# Changing a nanobody against an archaeal DUF371 protein

Our target was a DUF371 domain-containing protein from Archaea.

Target sequence: MAVDIVTARGHPNIKATHKSTLEITTEGHLTPKGDCIIAVNADKALADLHPALKEYIRRGYPLAIAIMVKDDPNSIDVFFAKGHRSLQLSDKKSIVVRKSNYINARTLAIKATKAAKDIDRELVEKMKDPSTVVKIIIASAPTRLETIQILFEHLQKQSL

Starting nanobody, numbered sequentially along the chain like the target: QVQLAESGGGLVQAGGSLRLSCAASGRNVRRINTGWFRQAPGKERDFVAGINDIPGKIYYADSVKGRFTITRDNYKNTLYLQMDSLKPEDTAVYYCKGLFLDLAGLEFETVWGQGTLVTVSS

Predicted starting complex, target first:
């Protein structure tokens, strides 16, 4: 099964205004210049993702990604992205999703359907509180329909 | 593409009741999350009540628990907000919002209605 879950937290300086990228970081420090960041203090970076998930992403399979604030029914957003054979998936600090085709060591996925600016603004407002807990569910499968099925099964499990 | 349209707003005296409706239009969509928000003049938009279809839970803001009831008619594709024991502080524009999966294009969409005004007089 090609899925993993990243748990992270809010920060007062989260703006999520970047037009082409979205980032989740294990670091706790964030200045207002970090406009691609949606969550901080993550428990996993790219290097820590489940090996089966990394294998699927490196096969170039689609991803479905959900961002869900714990205990808040209006703080969920979902989008698609695509893997690529050249993805290293090795960075120890960050997970970056890109609308473009740009690949570096921090890149999880490319051709994303949403970047930081596109995330639900009500969700982003919740992420400005450092006590907010967020779950990022990352699923990959050979087709988009299969990624949706896996994602929805795991959203059930996160229901709280 | 999904569209949301609210109705049922109006003027009501404190202690009274109103029922808001939110009609969803669109074919080949799956609801992920739908709910009600409100925005009073000069204030930020606040969550009121919502339904998650996955995992099928209903939520209320603390300020409206016991007074407001959210329901949904799946046949009419309409979300309702029954508002009882209304107070002047409930005065706001009420918005319907939803996250939907468009099954034809396999895309996730967040949709807002245009809003309906509720005024609660003393």
């Amino acid at each position: 099964m090609a899925v993993d879950i990243v748990t992270a937290r809010g920060h007062p300086n989260i703006k999520a205004t970047h037009k082409s990228t979205l980032e989740i970081t294990t670091e706790g420090h964030l200045t207002p210049k970090g406009d691609c960041i949606i969550a901080v203090n993550a428990d996993k970076a790219l290097a820590d993702l489940h090996p089966a998930l990394k294998e699927y992403i490196r096969r170039g399979y689609p991803l479905a990604i959900a961002i869900m604030v714990k205990d808040d029914p209006n703080s969920i957003d979902v989008f698609f992205a695509k893997g690529h054979r050249s993805l290293q998936l090795s960075d120890k600090k960050s997970i970056v999703v890109r609308k473009s085709n740009y690949i570096n060591a921090r890149t999880l996925a490319i051709k994303a359907t949403k970047a930081a600016k596109d995330i639900d603004r009500e969700l982003v407002e919740k992420m400005k509180d450092p006590s907010t807990v967020v779950k990022i569910i990352i699923a990959s499968a050979p087709t988009r329909l299969e990624t949706i099925q896996i994602l929805f099964e795991h959203l059930q499990k996160q229901s709280l | 593409q999904v569209q949301l349209a609210e109705s049922g707003g109006g003027l009501v005296q404190a202690g009274g009741s109103l029922r808001l409706s939110c009609a969803a239009s669109g074919r080949n969509v799956r609801r992920i999350n739908t709910g009600w928000f409100r925005q009073a003049p000069g204030k930020e938009r606040d969550f009121v009540a919502g339904i998650n279809d996955i995992p099928g839970k209903i939520y209320y803001a603390d300020s409206v628990k016991g007074r407001f009831t959210i329901t949904r008619d799946n046949y009419k594709n309409t979300l309702y907000l029954q508002m009882d024991s209304l107070k002047p502080e409930d005065t706001a524009v009420y918005y319907c919002k939803g996250l939907f999966l468009d099954l034809a294009g396999l895309e996730f969409e967040t949709v807002w209605g245009q809003g309906t005004l509720v005024t609660v007089s003393s």

Every structure you will hear about was computed, and the effect of each change on binding was inferred from those models rather than measured.

## Y59F and F108H

We began with Y59F in the nanobody's CDR2 and F108H in CDR3, and predicted affinity fell sharply. In the starting design, Tyr59 lay against the target's Pro73, while Phe108 touched a hydrophobic patch made of target strand residues Val78 and Phe80 and helix residue Phe152.

The variant could not be placed reliably on the target, so we had no new contacts to read. A polar histidine seems a poor partner for that patch, but Tyr59 lost its hydroxyl at the same time, and either change could have mattered.

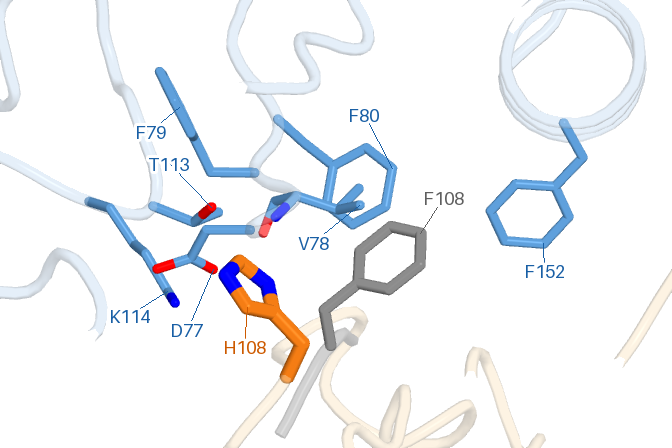
F108H near target Val78, Phe80 and Phe152, with the old side chain in gray, the new one in orange and target residues in blue. Here and below, any dashes link polar atoms that lie close in one sampled model; the text goes by what most predictions agree on, which may be fewer bonds.

## R30N and D53N

R30N in CDR1, paired with D53N in CDR2, was predicted to weaken binding. Arg30 had rested on the target's Phe152, a contact the shorter asparagine did not keep. Position 53 made no consistent contact with either side chain. Farther off, the nanobody's Arg45 and Lys97 lost their salt bridges to target Glu122. We could not divide the cost between the changes, and the starting design remained the current lead.

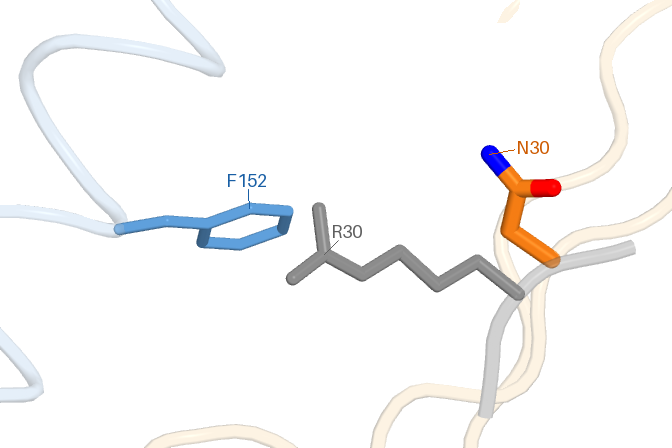
R30N beside the target's Phe152.

## G35L and K57E

With G35L in CDR1 and K57E in CDR2, predicted affinity rose. Gly35 had hardly reached Asn74, in a target loop, whereas leucine packed against it. The nanobody's Asn33 also gained a hydrogen bond to that residue's backbone.

There were losses too. Lys57 had hydrogen-bonded to the backbone of target Ser159, but glutamate only grazed Ser159 and Pro73, and the salt bridge from the nanobody's Arg45 was absent. Filling the space beside a glycine is a plausible source of the gain, although this pair alone could not establish that. Both changes were carried into the new lead.

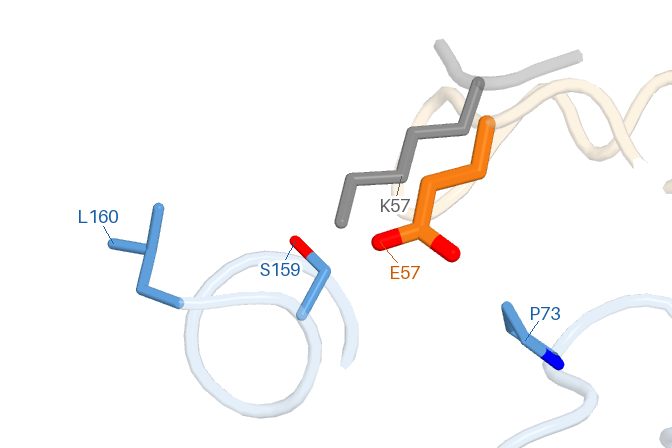
K57E with target Pro73, Ser159 and Leu160.

## F108Y

F108Y, on its own, was predicted to weaken binding severely. Phe108 had been nestled against the target's Val78, Phe80 and Phe152, and with tyrosine the model found no dependable arrangement of the complex.

Notice how small the chemical difference was: a single hydroxyl. That group needs both room and a hydrogen-bonding partner, and we might infer that this hydrophobic site could not accommodate it. We kept phenylalanine.

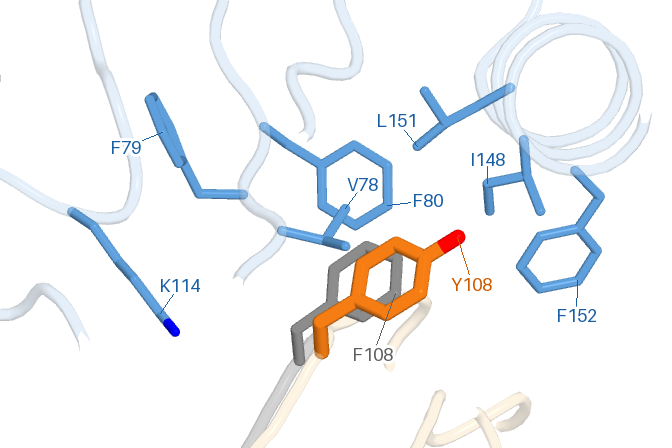
F108Y among target residues including Val78, Phe80, Ile148 and Phe152.

## I32V

Predicted affinity held about steady with I32V in CDR1. Isoleucine had touched the target's Phe152, while valine, shorter by a carbon, touched Ile76 on a target strand. The nanobody's Leu99 also picked up target Asp77. One hydrophobic contact seemed to have been traded for another, and the current lead stayed as it was.

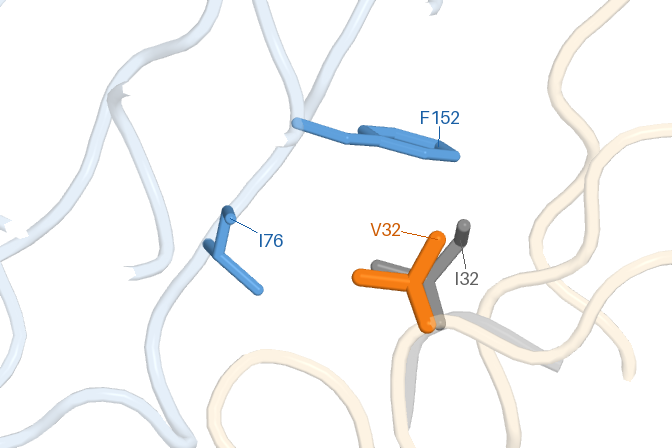
I32V with the target's Ile76 and Phe152.

## N52M and E107R

Next came N52M in CDR2 with E107R in CDR3, and predicted affinity fell. Asn52 had both packed on target Pro73 and hydrogen-bonded to its backbone. Methionine, which has no equivalent donor, lay against target Ile76 instead.

Position 107 merely brushed target Phe80, whichever charge it carried, but its neighbor Phe108 lost contact with target Phe152. Either a poorer fit to the target loop or a disturbed CDR3 could have been responsible, and we kept neither change.

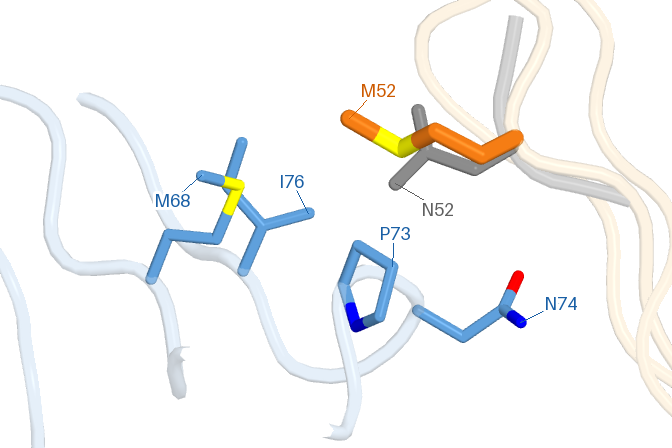
N52M near target Met68, Pro73, Asn74 and Ile76.

## L106I

The CDR3 change L106I was predicted to weaken binding. Leucine had packed on Arg144, in a target helix. Isoleucine kept that contact, added a backbone hydrogen bond to the same residue and reached target Phe80. Elsewhere, the nanobody's Leu101 gained target Phe152, while its Pro55 lost target Gln156.

These contacts did not explain the decline, and they remind us that a better-connected side chain need not mean a better predicted interface. Leu106 stayed.

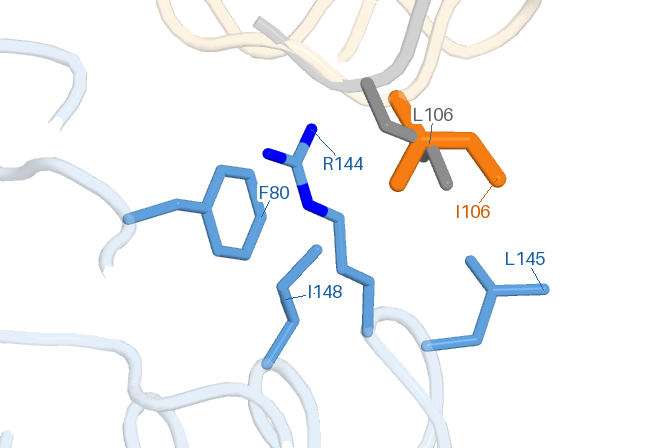
L106I with target Phe80, Arg144, Leu145 and Ile148.

## I54V

Trimming a CDR2 side chain with I54V was predicted to strengthen binding. Both isoleucine and valine packed on Phe152 and Leu155 of the target helix, so there was no new partner to account for the gain. Perhaps the smaller residue offered the same hydrophobic contact with less crowding. Val54 joined the current lead.

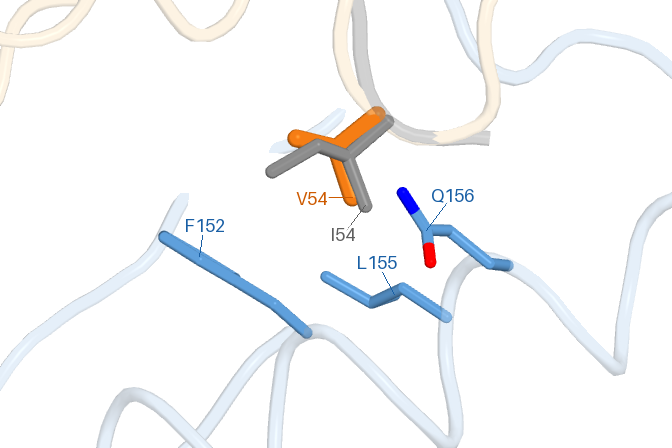
I54V against target Phe152, Leu155 and Gln156.

## E107Y

Predicted affinity dropped steeply with E107Y in CDR3. Tyrosine only skimmed the target's Phe80, just as glutamate had, so the ring found no real stacking partner. The visible losses were over in CDR2, where Val54 left target Phe152 and Pro55 left target Gln156. This suggested that a residue at the edge of the interface could influence how the whole nanobody sat. Glu107 was retained.

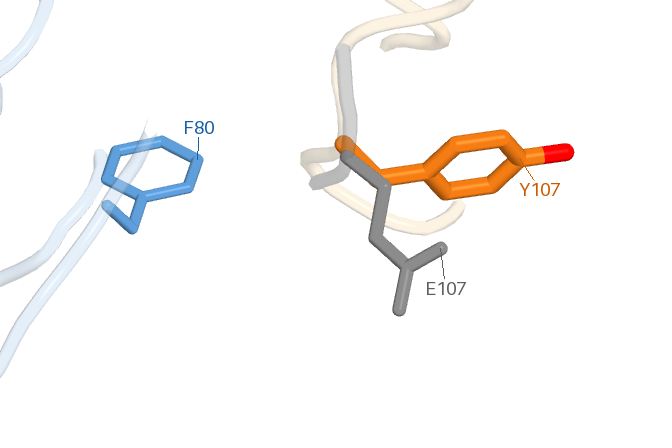
E107Y beside the target's Phe80.

## L101V and F108L

Together, the CDR3 changes L101V and F108L were predicted to weaken binding greatly. Leu101 had contacted the target's Ile148, and Phe108 its Val78, Phe80 and Phe152. With both side chains shortened, no trustworthy model of the complex emerged.

The replacements were still hydrophobic, so size and shape probably mattered here as well. We could not say which change cost more, and the current lead was unchanged.

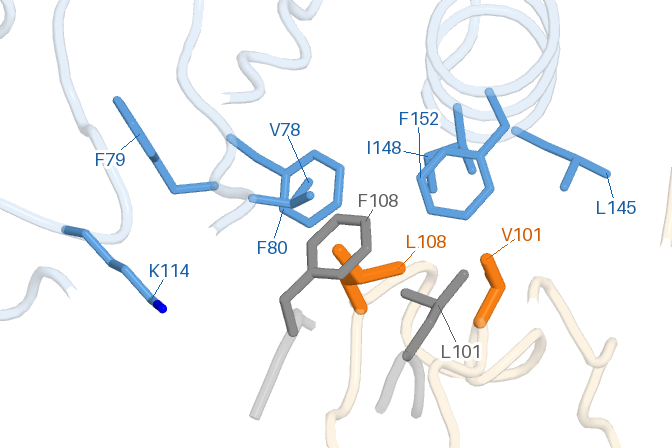
F108L and L101V with target residues including Val78, Phe80, Ile148 and Phe152.

## D53N

When D53N was tried alone, predicted affinity fell a long way. Neither aspartate nor asparagine touched the target consistently, yet the neighboring contacts shifted. The nanobody's Val54 exchanged target Phe152 for Gln156, its Pro55 lost Gln156, and its Leu106 gained target Leu145.

One reading is that the aspartate helped hold CDR2 in shape, which might also account for some of the earlier decline with R30N and D53N. Asp53 stayed in place.

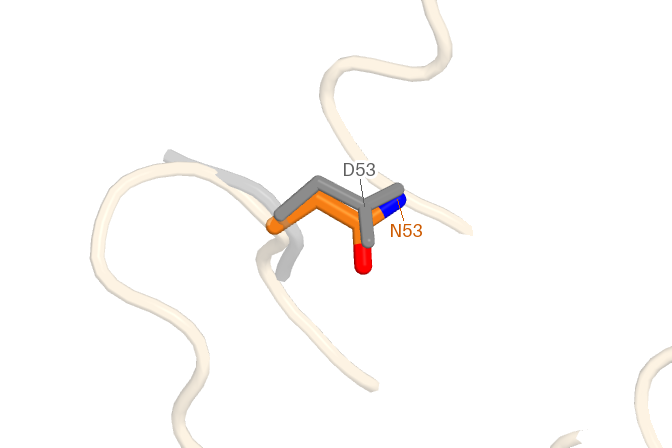
D53N, with no target residue close enough to be drawn.

## N52H

N52H in CDR2 brought a large fall in predicted affinity. Histidine preserved both the packing on target Pro73 and the hydrogen bond to its backbone, so the contacts offered no explanation. Since methionine had also appeared here in a less favorable variant, the compact shape of asparagine may have mattered beyond its hydrogen bond. We kept Asn52.

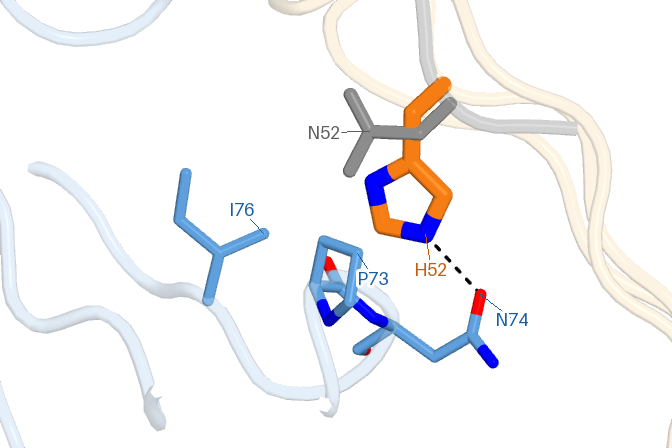
N52H near target Pro73, Asn74 and Ile76.

## V29L, P55I and G105T

This variant combined V29L in CDR1, P55I in CDR2 and G105T in CDR3, and it was predicted to strengthen binding. Pro55 had lain against target Gln156 and Ser159. Isoleucine instead spanned the target's Pro73 and Leu155, nonpolar partners well suited to it. Position 29 had no regular target contact before or after, and Thr105 gave up the faint contact that glycine had made with target Arg144.

The surroundings adjusted as well. The nanobody's Asn33 gained target Ile76, Phe47 gained target Asn74, and Val54 made a backbone hydrogen bond to target Gln156. Meanwhile, Leu99 lost target Ile76 and Phe108 lost target Phe152. Ile55 was an attractive explanation, but it was never tested alone. All three changes entered the current lead.

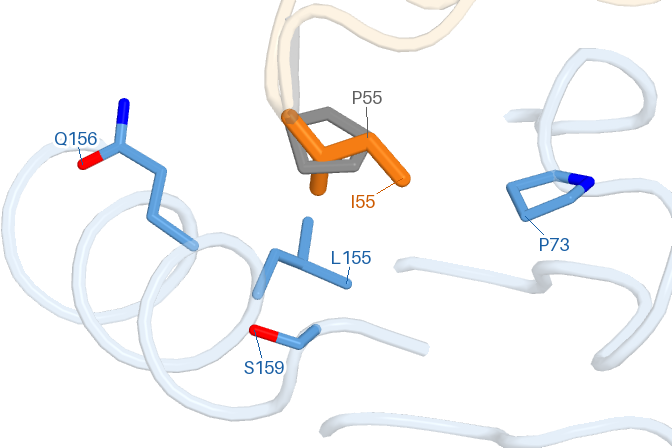
P55I with target Pro73, Leu155, Gln156 and Ser159.

## I32V and E57K

I32V with E57K, which restored the original lysine, left predicted affinity essentially unchanged. Ile32 now touched both Ile76 and Phe152 of the target, and valine kept only Ile76. The nanobody's Phe108 regained target Phe152 while losing Phe79, perhaps compensating. At position 57, glutamate had no lasting contact and lysine only grazed target Ser159. Neither change was adopted.

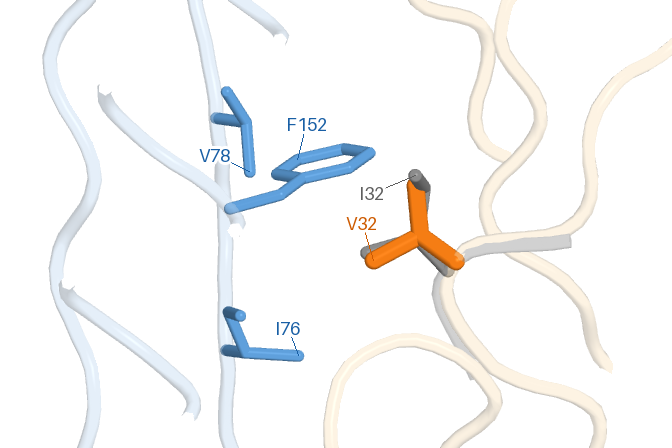
I32V near target Ile76, Val78 and Phe152, in the variant that also carried E57K.

## I32V and E109T

Pairing I32V with E109T in CDR3 made no appreciable difference to predicted affinity. Again valine held only target Ile76, and the nanobody's Phe108 traded target Phe79 for Phe152. Its Ile51 gained a backbone hydrogen bond to target Asn74 as Phe47 lost that partner. Position 109 stayed clear of steady contact in both forms, consistent with its charge mattering little. We stayed with the current lead.

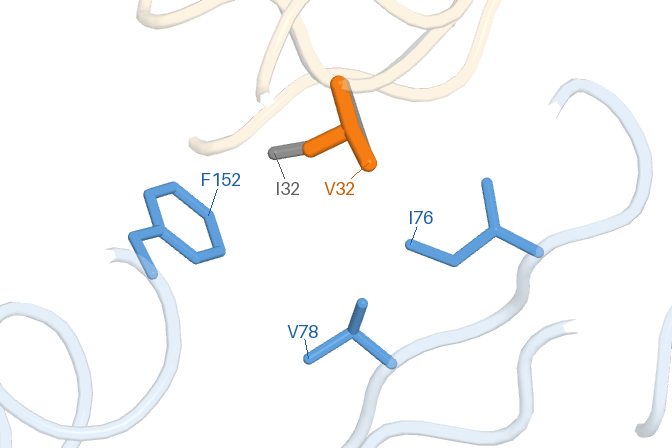
I32V with target Ile76, Val78 and Phe152, in the variant that also carried E109T.

## I32V

By itself in the current lead, I32V was predicted to leave binding about the same. Valine retained target Ile76 and gave up Phe152, this time with no compensating contact elsewhere. The extra reach of isoleucine therefore seemed dispensable, though nothing favored replacing it.

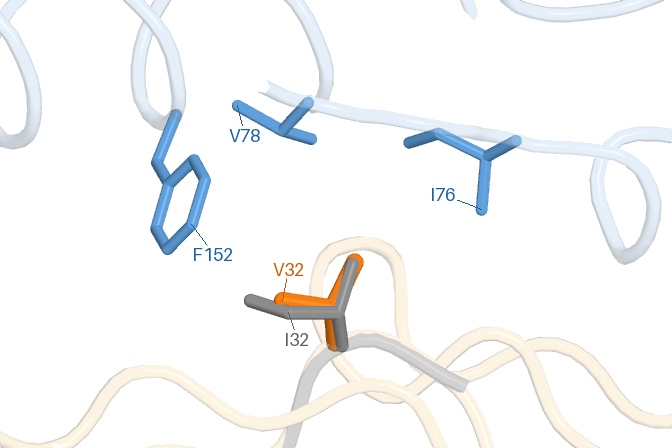
I32V alone, beside target Ile76, Val78 and Phe152.

## E57K

Predicted affinity neither rose nor fell noticeably with E57K alone. Where glutamate had no stable contact, lysine recovered its hydrogen bond to the backbone of target Ser159. The nanobody's Gly50 and Ile51 made backbone hydrogen bonds to target Asn74, and Tyr59 reached target Asp72, while Phe47 lost Asn74.

Tolerance of either charge suggested, in hindsight, that G35L had supplied the earlier gain, although the surrounding sequence had since changed. Glu57 remained.

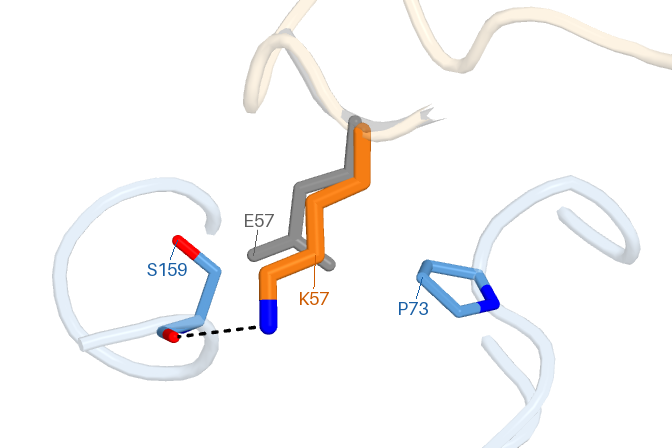
E57K near the target's Pro73 and Ser159.

## N33I and Y59W

N33I in CDR1 with Y59W in CDR2 was predicted to weaken binding substantially. Asn33 had hydrogen-bonded to the backbone of target Asn74 and packed on Ile76. Isoleucine touched both, but its side chain could not form that bond. Tryptophan kept tyrosine's contacts with target Pro73 and Asn74.

Around them, the nanobody's Ile32, Phe47 and Asn52 lost their packing on target Ile76, Asn74 and Pro73, respectively. The missing hydrogen bond, the bulkier ring or both may have unsettled the fit, and we kept neither change.

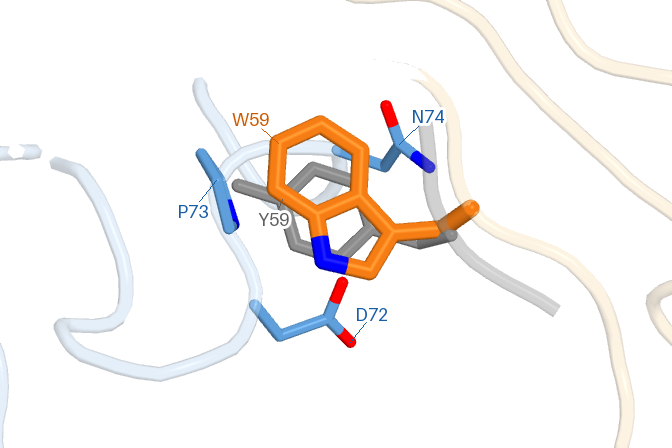
Y59W beside target Asp72, Pro73 and Asn74.

## What the predictions favored

The best design overall carried V29L, G35L, I54V, P55I, K57E and G105T. Its interface was modelled with confidence, and its predicted affinity was far above that of the starting nanobody.

Final sequence: QVQLAESGGGLVQAGGSLRLSCAASGRNLRRINTLWFRQAPGKERDFVAGINDVIGEIYYADSVKGRFTITRDNYKNTLYLQMDSLKPEDTAVYYCKGLFLDLATLEFETVWGQGTLVTVSS

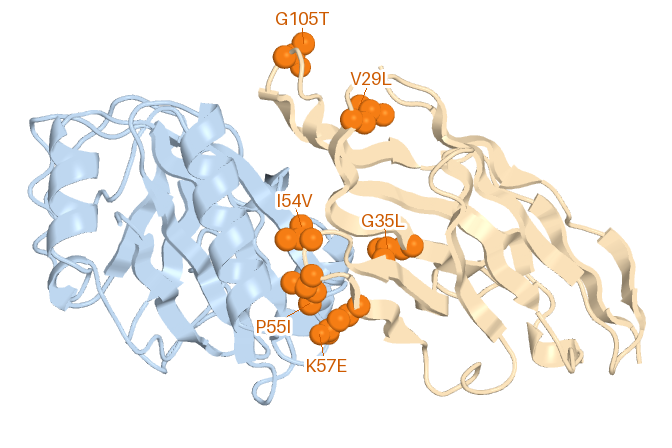
The whole final complex, with the target in pale blue, the nanobody in pale orange and side chains that differ from the start as orange spheres.

So what did this target want? Along its strand and helix, the predictions favored hydrophobic side chains of particular sizes. The nanobody's Phe108 covered target Val78, Phe79 and Phe80, and every variant replacing it fared far worse. Leu101 met target Ile148, Arg30 met target Phe152, and a compact Val54 met target Phe152 and Leu155. Position 32 accepted isoleucine or valine, while position 106 preferred leucine to isoleucine.

At the target's Pro73 and Asn74 loop, the favored designs used Asn33 and Asn52 for hydrogen bonds to the backbone, with Leu35, Phe47, Ile55 and Tyr59 packing around it. The acidic target residues were met by positive charges, Lys97 at Asp120 and Glu122 and Arg45 at Glu122, where the framework's Phe37 and Trp112 also packed. Those charges were never varied directly.

The predictions left freedom at nanobody position 57 and probably 109. They argued against added polarity at 108, larger residues at 52, tyrosine at 107, and neutralizing Asp53, even though that residue had no steady contact with the target.